# Fitting a nanobody to a Pyrococcus synthase

The starting design is a nanobody that sets its three CDR loops against strands and a neighboring helix of its target, the probable cyclic pyranopterin monophosphate synthase of Pyrococcus horikoshii.

Target sequence: MVGGLTHVDEKGVKMVEIGYKDVVFRKAVAKGRIKLKPETVKLIKEGKIEKGNVLATAQIAGILAVKRTPELIPLCHPIPITGVDITFDFGEDYIEVTCEVRAYYKTGVEMEALTGVTVALLAIWDMVKAVEKDEKGQYPYTRIENVHVVEKVKTHNSQ

Starting nanobody: QVQLVESGGALVQPGGSLRLSCAASGFTIIGQIMRWYRQAPGKEREWVATIKVLNGETAYEDSVKGRFTISRDDARNTVYLQMNSLKPEDTAVYYCAKANLSSPSESSVSSWGQGTQVTVSS

Backbone model:
Amino acid sequence: MVGGLTHVDEKGVKMVEIGYKDVVFRKAVAKGRIKLKPETVKLIKEGKIEKGNVLATAQIAGILAVKRTPELIPLCHPIPITGVDITFDFGEDYIEVTCEVRAYYKTGVEMEALTGVTVALLAIWDMVKAVEKDEKGQYPYTRIENVHVVEKVKTHNSQ
Amino acid sequence: QVQLVESGGALVQPGGSLRLSCAASGFTIIGQIMRWYRQAPGKEREWVATIKVLNGETAYEDSVKGRFTISRDDARNTVYLQMNSLKPEDTAVYYCAKANLSSPSESSVSSWGQGTQVTVSS
């Protein structure tokens, strides 16, 4: 049950206390898409993007971003991440990124999974921006969309 | 449109070797996690091996470690399972799977092949 805001007090914002909580297994899965011209998707599949390997760059960027989530999202607790997986699916005019994050800790890892997806999508954009621009230097087709949490899991050790 | 077609299953003597192939179509294996599973008669389907295609990282179920090797050929869009030192308990239908996540749970599998029969008997 989600109630009122938990990160606000009369002094502005504050970090939620979690010291009393049990350390348990936590997993979160997030997804998001980058809409691209079909021609750009084809170039990525064929390994023909000039800046190099788009998917490898995006995967590394997302993994690093997961680990740096508390540096980016100020009220997130630093969590000792135990695993990150990033995979890619292709549509005709999009790439979908899936990020799974795992930890044993006192709070969930959905913000880490969302951060991983988002930064991986930004890395794809940056790698392909030369072929996505129109003649005016704009991005009429390129969109990051549908970034969301797919699943959260909290499992005590008897699993 | 997504298809996974396994081949290479056969009858083999204990101690023998086989190489299974999984040809993928309708998607590229680059960027995916690919897995082998098997289902013995009267048992539930069980995870055998995983490869994260982008970086080549692999993992194996304990009973096959050191005997089985998962690999891939990106140019042919194909995943392989080399099975050495085969035992009667390796007898099963072997399935190739496309997965979004590293967890060996079947819930993360998005596509299955039809399977190829491996029989190890004297």
């Amino acid at each position: 049950m989600v109630g009122g805001l938990t990160h606000v007090d009369e002094k502005g914002v504050k970090m939620v206390e979690i010291g009393y909580k049990d350390v348990v297994f936590r997993k979160a899965v997030a997804k998001g898409r980058i809409k691209l011209k079909p021609e750009t998707v084809k170039l990525i599949k064929e390994g023909k993007i000039e800046k190099g390997n788009v998917l490898a760059t995006a995967q590394i960027a997302g993994i690093l971003a997961v680990k740096r989530t508390p540096e980016l999202i100020p009220l997130c607790h630093p969590i000792p991440i135990t695993g990150v997986d990033i995979t890619f699916d292709f549509g005709e005019d999009y790439i979908e990124v899936t990020c799974e994050v795992r930890a044993y800790y006192k709070t969930g890892v959905e913000m880490e999974a969302l951060t991983g997806v988002t930064v991986a999508l930004l890395a794809i954009w940056d790698m392909v921006k030369a072929v996505e621009k129109d003649e005016k230097g704009q991005y009429p087709y390129t969109r990051i969309e549908n970034v969301h949490v797919v699943e959260k899991v909290k499992t005590h050790n008897s699993q | 449109q997504v298809q996974l077609v396994e081949s290479g299953g056969a009858l083999v003597q204990p101690g023998g070797s086989l190489r299974l192939s999984c040809a993928a179509s309708g998607f590229t294996i680059i960027g995916q996690i690919m897995r082998w599973y098997r289902q013995a008669p009267g048992k539930e389907r069980e995870w055998v091996a995983t490869i994260k295609v982008l970086n080549g990282e692999t993992a194996y179920e304990d009973s096959v470690k050191g005997r089985f090797t998962i690999s891939r050929d990106d140019a042919r869009n194909t995943v392989y399972l080399q099975m050495n030192s085969l035992k009667p308990e390796d007898t099963a239908v072997y399935y190739c799977a496309k997965a979004n996540l590293s967890s060996p749970s079947e819930s993360s599998v998005s596509s299955w092949g039809q399977g190829t029969q491996v029989t190890v008997s004297s």

Numbering runs sequentially along each chain, without an antibody scheme. CDR1 hydrogen-bonds to the backbone of target F88, CDR2 rests against the target's helical L55 and Q59, and CDR3 reaches across the strands to target E100 and R102. Every structure and effect described here comes from computational prediction, with nothing measured.

## The loops along the target's strands

Q: Binder I30 grazes target L55 and F90, binder N100 makes a backbone hydrogen bond to target T87, and binder L101 lies against target V29 and E100. What does I30→S + N100→K + L101→G do?

A: The variant is computed to be about neutral, and the start remains the working design. The lysine forms a salt bridge with target E151 but sits near target K27, while the leucine's packing and the bridge from binder K52 to target D85 disappear. These changes may cancel out.

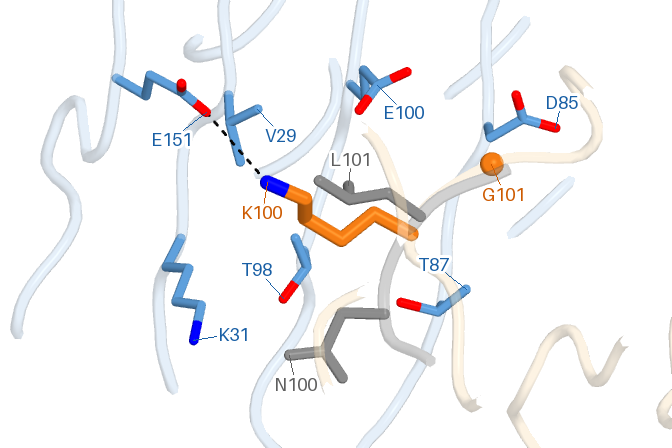
N100→K and L101→G near target V29, T87 and E151, with old side chains gray, new ones orange and target residues blue. In every panel, a dashed line is a polar contact in that particular model; the text counts only contacts that most of the models share.

Q: Binder G31 hydrogen-bonds to target F88, backbone to backbone. How does G31→M fare?

A: It brings a predicted loss. The nanobody cannot be placed reliably, perhaps because a side chain here hinders the close approach of the backbones.

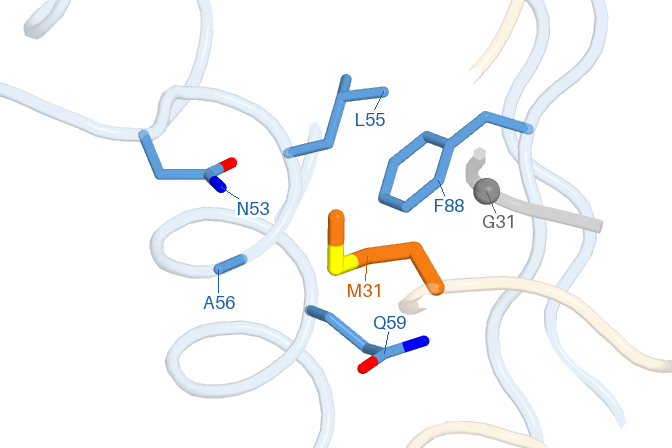
G31→M beside target L55, Q59 and F88.

Q: Beside the lightly engaged I30, binder Q32 hydrogen-bonds to target D89 and the F88 backbone, and binder I33 rests on target T87. What follows from I30→Y + Q32→T + I33→N?

A: The combination is computed to be unfavorable. No dependable arrangement emerges, and the cost cannot be assigned to any one mutation.

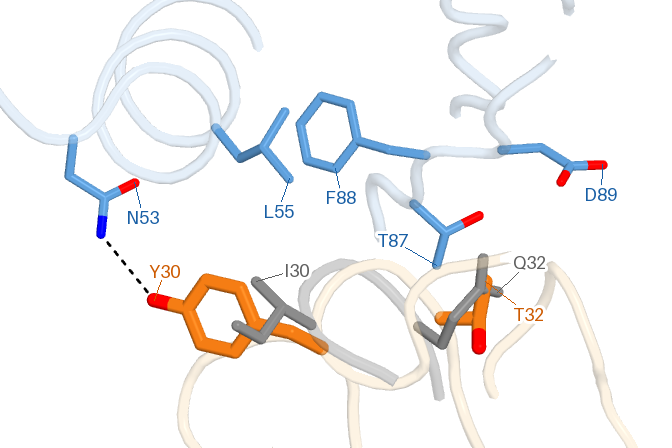
Q32→T and I30→Y with target L55, F88 and D89.

Q: What if only the binder isoleucine resting on target T87 changes, with I33→H?

A: There is a slight predicted gain, and this variant becomes the working design. Histidine keeps the T87 contact while also leaning on target D85 and hydrogen-bonding to it. A ring that can both pack and donate a hydrogen bond probably suits this polar patch.

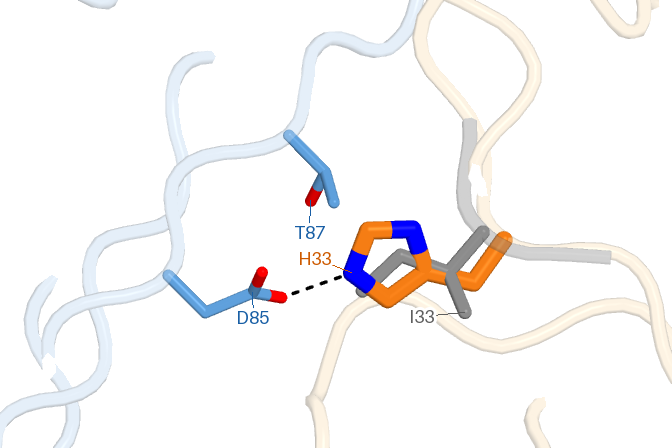
I33→H next to target D85 and T87.

Q: Binder Q32 starts out bonded to target F88 and D89. What happens when Q32→N shortens it by one carbon?

A: The result is a large predicted loss, with no trustworthy placement. The shorter amide may fit poorly here or disturb the loop, though no contacts are available to confirm either.

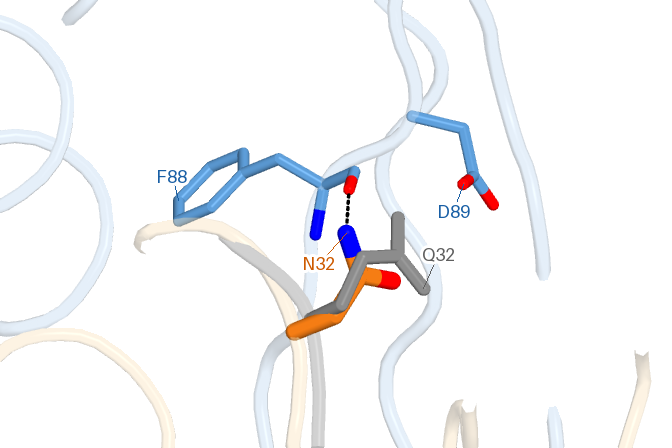
Q32→N with target F88 and D89.

## CDR3 and the edge of CDR1

Q: Binder S102 nestles against target D85 and hydrogen-bonds to target E100 and R102. What comes of S102→N?

A: It is computed to be unfavorable, and the complex becomes uncertain. Asparagine may be unable to reproduce the small hydroxyl's bonding geometry among these charges.

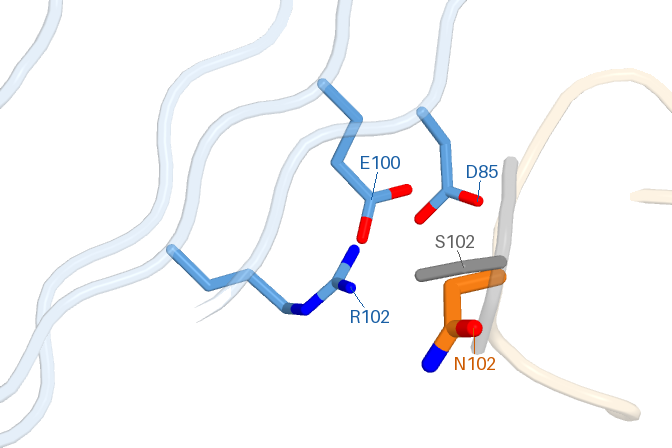
S102→N among target D85, E100 and R102.

Q: Binder S103 only brushes target E100. How about S103→Y?

A: A large predicted loss follows, with no settled position for the nanobody. The serine's faint contact does not explain this, though the bulky ring might alter the shape of CDR3.

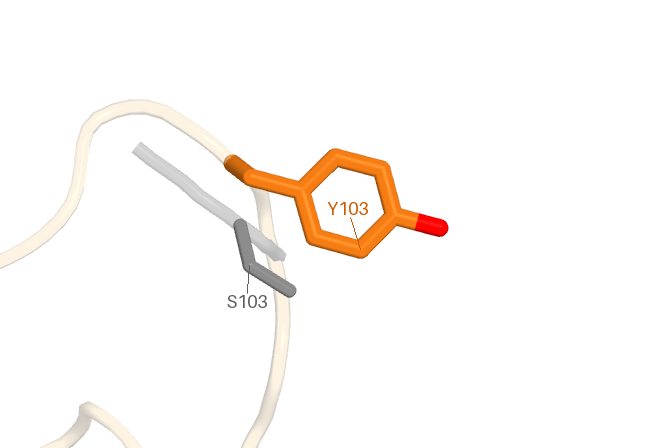
S103→Y, with the old binder laid onto the new pose and no target residue close enough to draw.

Q: Binder I30 now skims target K45, L55, F88 and F90. What is the effect of I30→D?

A: It is computed to be strongly unfavorable and gives no reliable complex. A carboxylate probably pays a price for shedding water among these mostly nonpolar neighbors, despite the nearby lysine.

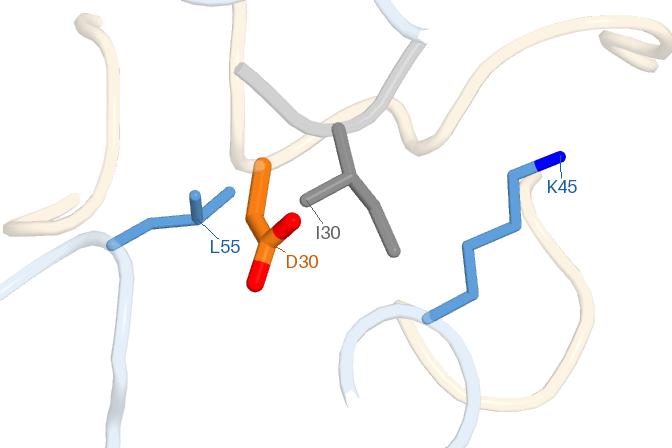
I30→D near target K45 and L55.

Q: Binder N100 has its backbone hydrogen bond to target T87 and also presses against target T87 and T98. Where does N100→H lead?

A: It leads to a predicted loss, so the working design still carries only I33→H. The placement is doubtful, but the ring may fit between the threonines less well than the amide does.

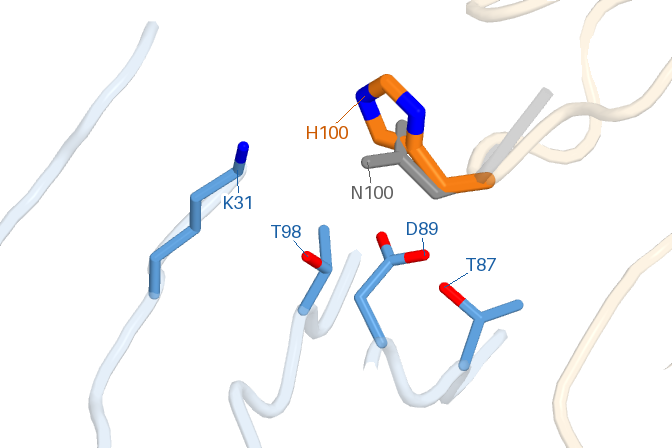
N100→H with target T87, D89 and T98.

## Between the helix and the strands

Q: Binder G31 pairs with the target F88 backbone, binder L54 lies against target L55, Q59 and F88, and binder S102 bonds to target E100 and R102. What does G31→L + L54→N + S102→W bring?

A: It brings a predicted gain, and all three mutations enter the working design. The nanobody shifts: its L31 meets target L55, its N54 hydrogen-bonds to target Q59, and its W102 keeps only a backbone bond to target E100. Binder V53 gains contact with target D85 and T87, while binder H33 loses its hydrogen bond. The new packing may outweigh the lost bonds, but no single mutation can take the credit.

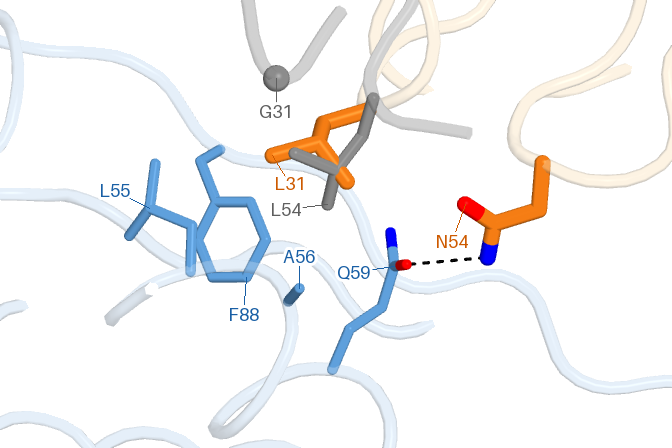
G31→L and L54→N beside target L55, Q59 and F88.

Q: Binder L31 touches target L55, binder Q32 bonds to the target F88 backbone, and binder W102 has its backbone bond to target E100. How does L31→G + Q32→V + W102→S compare?

A: It is computed to be favorable and becomes the working design. Glycine regains the backbone pairing with target F88, and serine recovers its bonds to target E100 and R102. Valine makes only glancing contact with target T87 and F88, while binder N54 turns from target Q59 to D85 and the V84 backbone. The restored bonds plausibly help, though this comparison cannot separate the mutations.

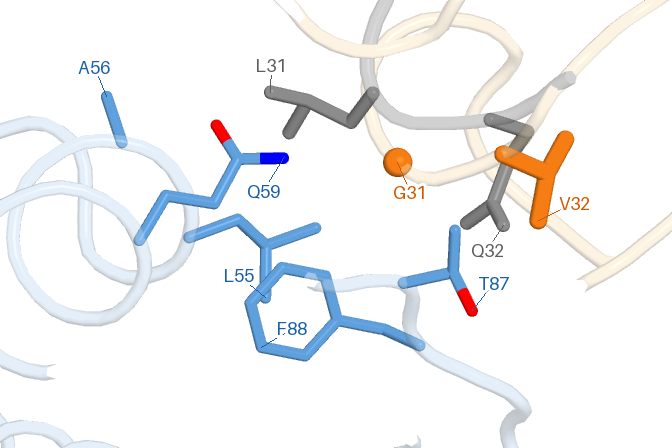
L31→G and Q32→V near target L55, T87 and F88.

Q: Binder H33 rests on target D85, binder N54 bonds to target V84 and D85, and binder L101 covers target V29. What about H33→N + N54→S + L101→K?

A: The outcome is a predicted loss. In a shifted pose, the asparagine has no steady partner, the serine moves to the target helix, and the lysine bridges to target E100 while approaching the positive R102. The salt bridge from binder K98 to target D89 and the backbone bond from binder N100 to target T87 vanish, so a poorer fit along the strands is a likely cause.

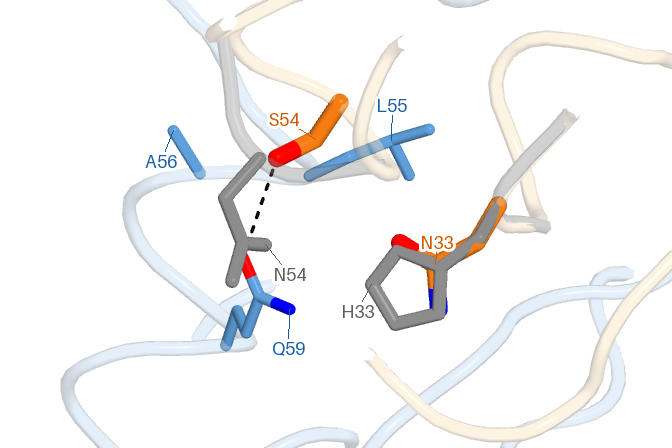
N54→S and H33→N with target L55, A56 and Q59, the old binder laid onto the new pose.

Q: In the working design, N54 still bonds to target D85 and the V84 backbone. What does N54→L do on its own?

A: It yields a predicted gain and is carried forward. The nanobody shifts, leucine settles against target L55 and Q59, and binder H33 recovers its hydrogen bond to target D85. Nonpolar packing on the helix seems to position the neighboring loop well.

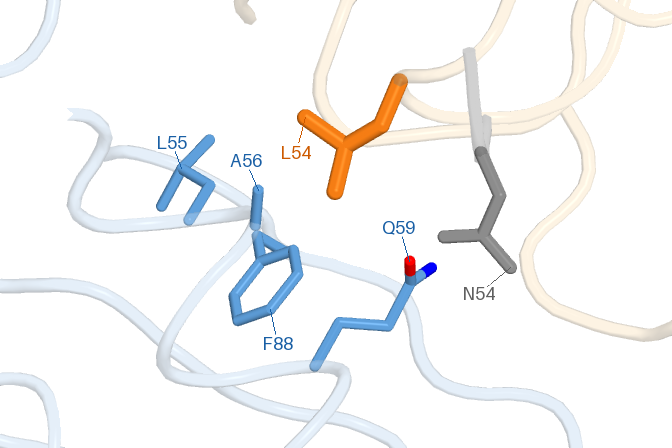
N54→L with target L55, Q59 and F88, the old binder laid onto the new pose.

## The target's aspartates

Q: Binder K98 forms a salt bridge with target D89. What happens with K98→H?

A: The swap is computed to be unfavorable. Histidine hydrogen-bonds to D89, and binder T28 and I30 gain contacts, but these apparently do not make up for trading a full positive charge for a mostly neutral ring.

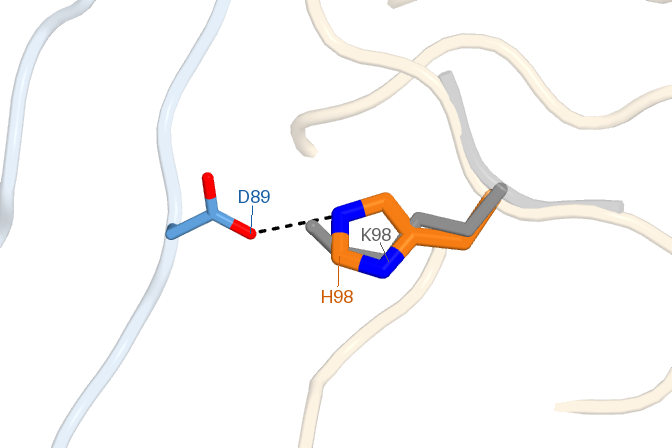
K98→H facing target D89.

Q: Binder H33 hydrogen-bonds to target D85 and lies against both D85 and T87. How does H33→R turn out?

A: It produces a large predicted loss. Arginine forms a salt bridge with D85 but gives up the T87 contact. Target T87 also loses its packing with binder V53 and its backbone bond from binder N100, and binder L54 leaves target Q59. The long side chain probably reaches its partner at its neighbors' expense.

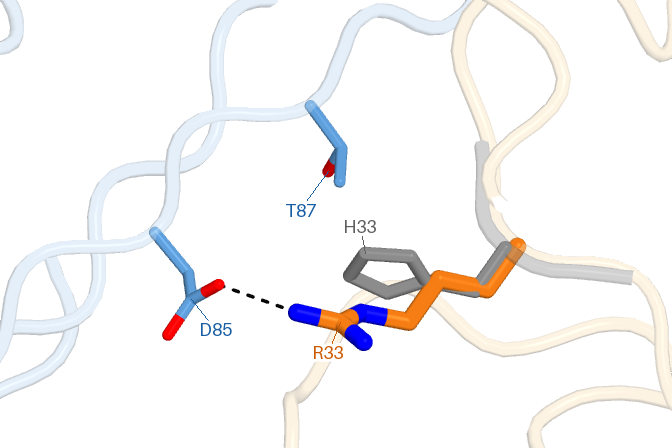
H33→R beside target D85 and T87.

## The interface as a whole

The best design is the working design reached with N54→L: QVQLVESGGALVQPGGSLRLSCAASGFTIIGVHMRWYRQAPGKEREWVATIKVLNGETAYEDSVKGRFTISRDDARNTVYLQMNSLKPEDTAVYYCAKANLSSPSESSVSSWGQGTQVTVSS

It shows a large predicted gain over the start, with a moderately confident modelled interface. After the reversions, it differs from the start only by Q32→V + I33→H. Valine alone separates it from the earlier I33→H variant, which points to a benefit from Q32→V that its faint contacts do not explain.

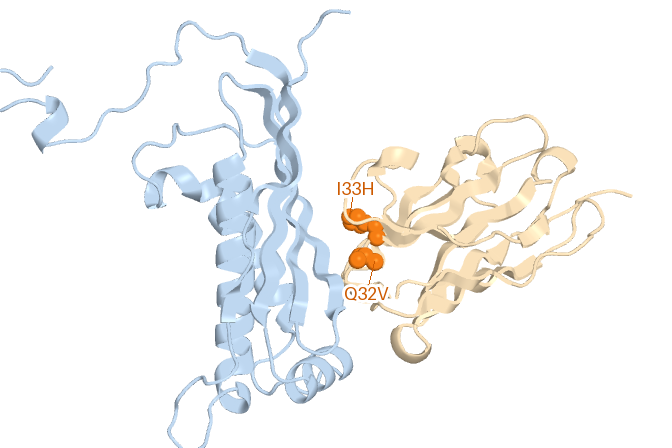
The final complex, with the target pale blue, the binder pale orange and the side chains changed by Q32→V + I33→H as orange spheres.

The predictions favor a binder that follows the target strand from D85 to F90 closely. On the binder, that means glycine at 31 for backbone pairing, valine at 32, histidine at 33 to span target D85 and T87, lysine at 98 for target D89, and asparagine at 100 against target T87. Around this core, binder L54 provides nonpolar contact with the helix, binder L101 covers target V29, and the small hydroxyl of binder S102 links target E100 and R102.

They disfavor aspartate at binder position 30, asparagine at 32, arginine at 33, histidine at 98 or 100, and tyrosine at 103. Larger residues at 31 and 102 call for caution, since they accompany a predicted gain only in a combination that shifts the pose. A new salt bridge is not expected to help when it displaces the surrounding packing and backbone bonds.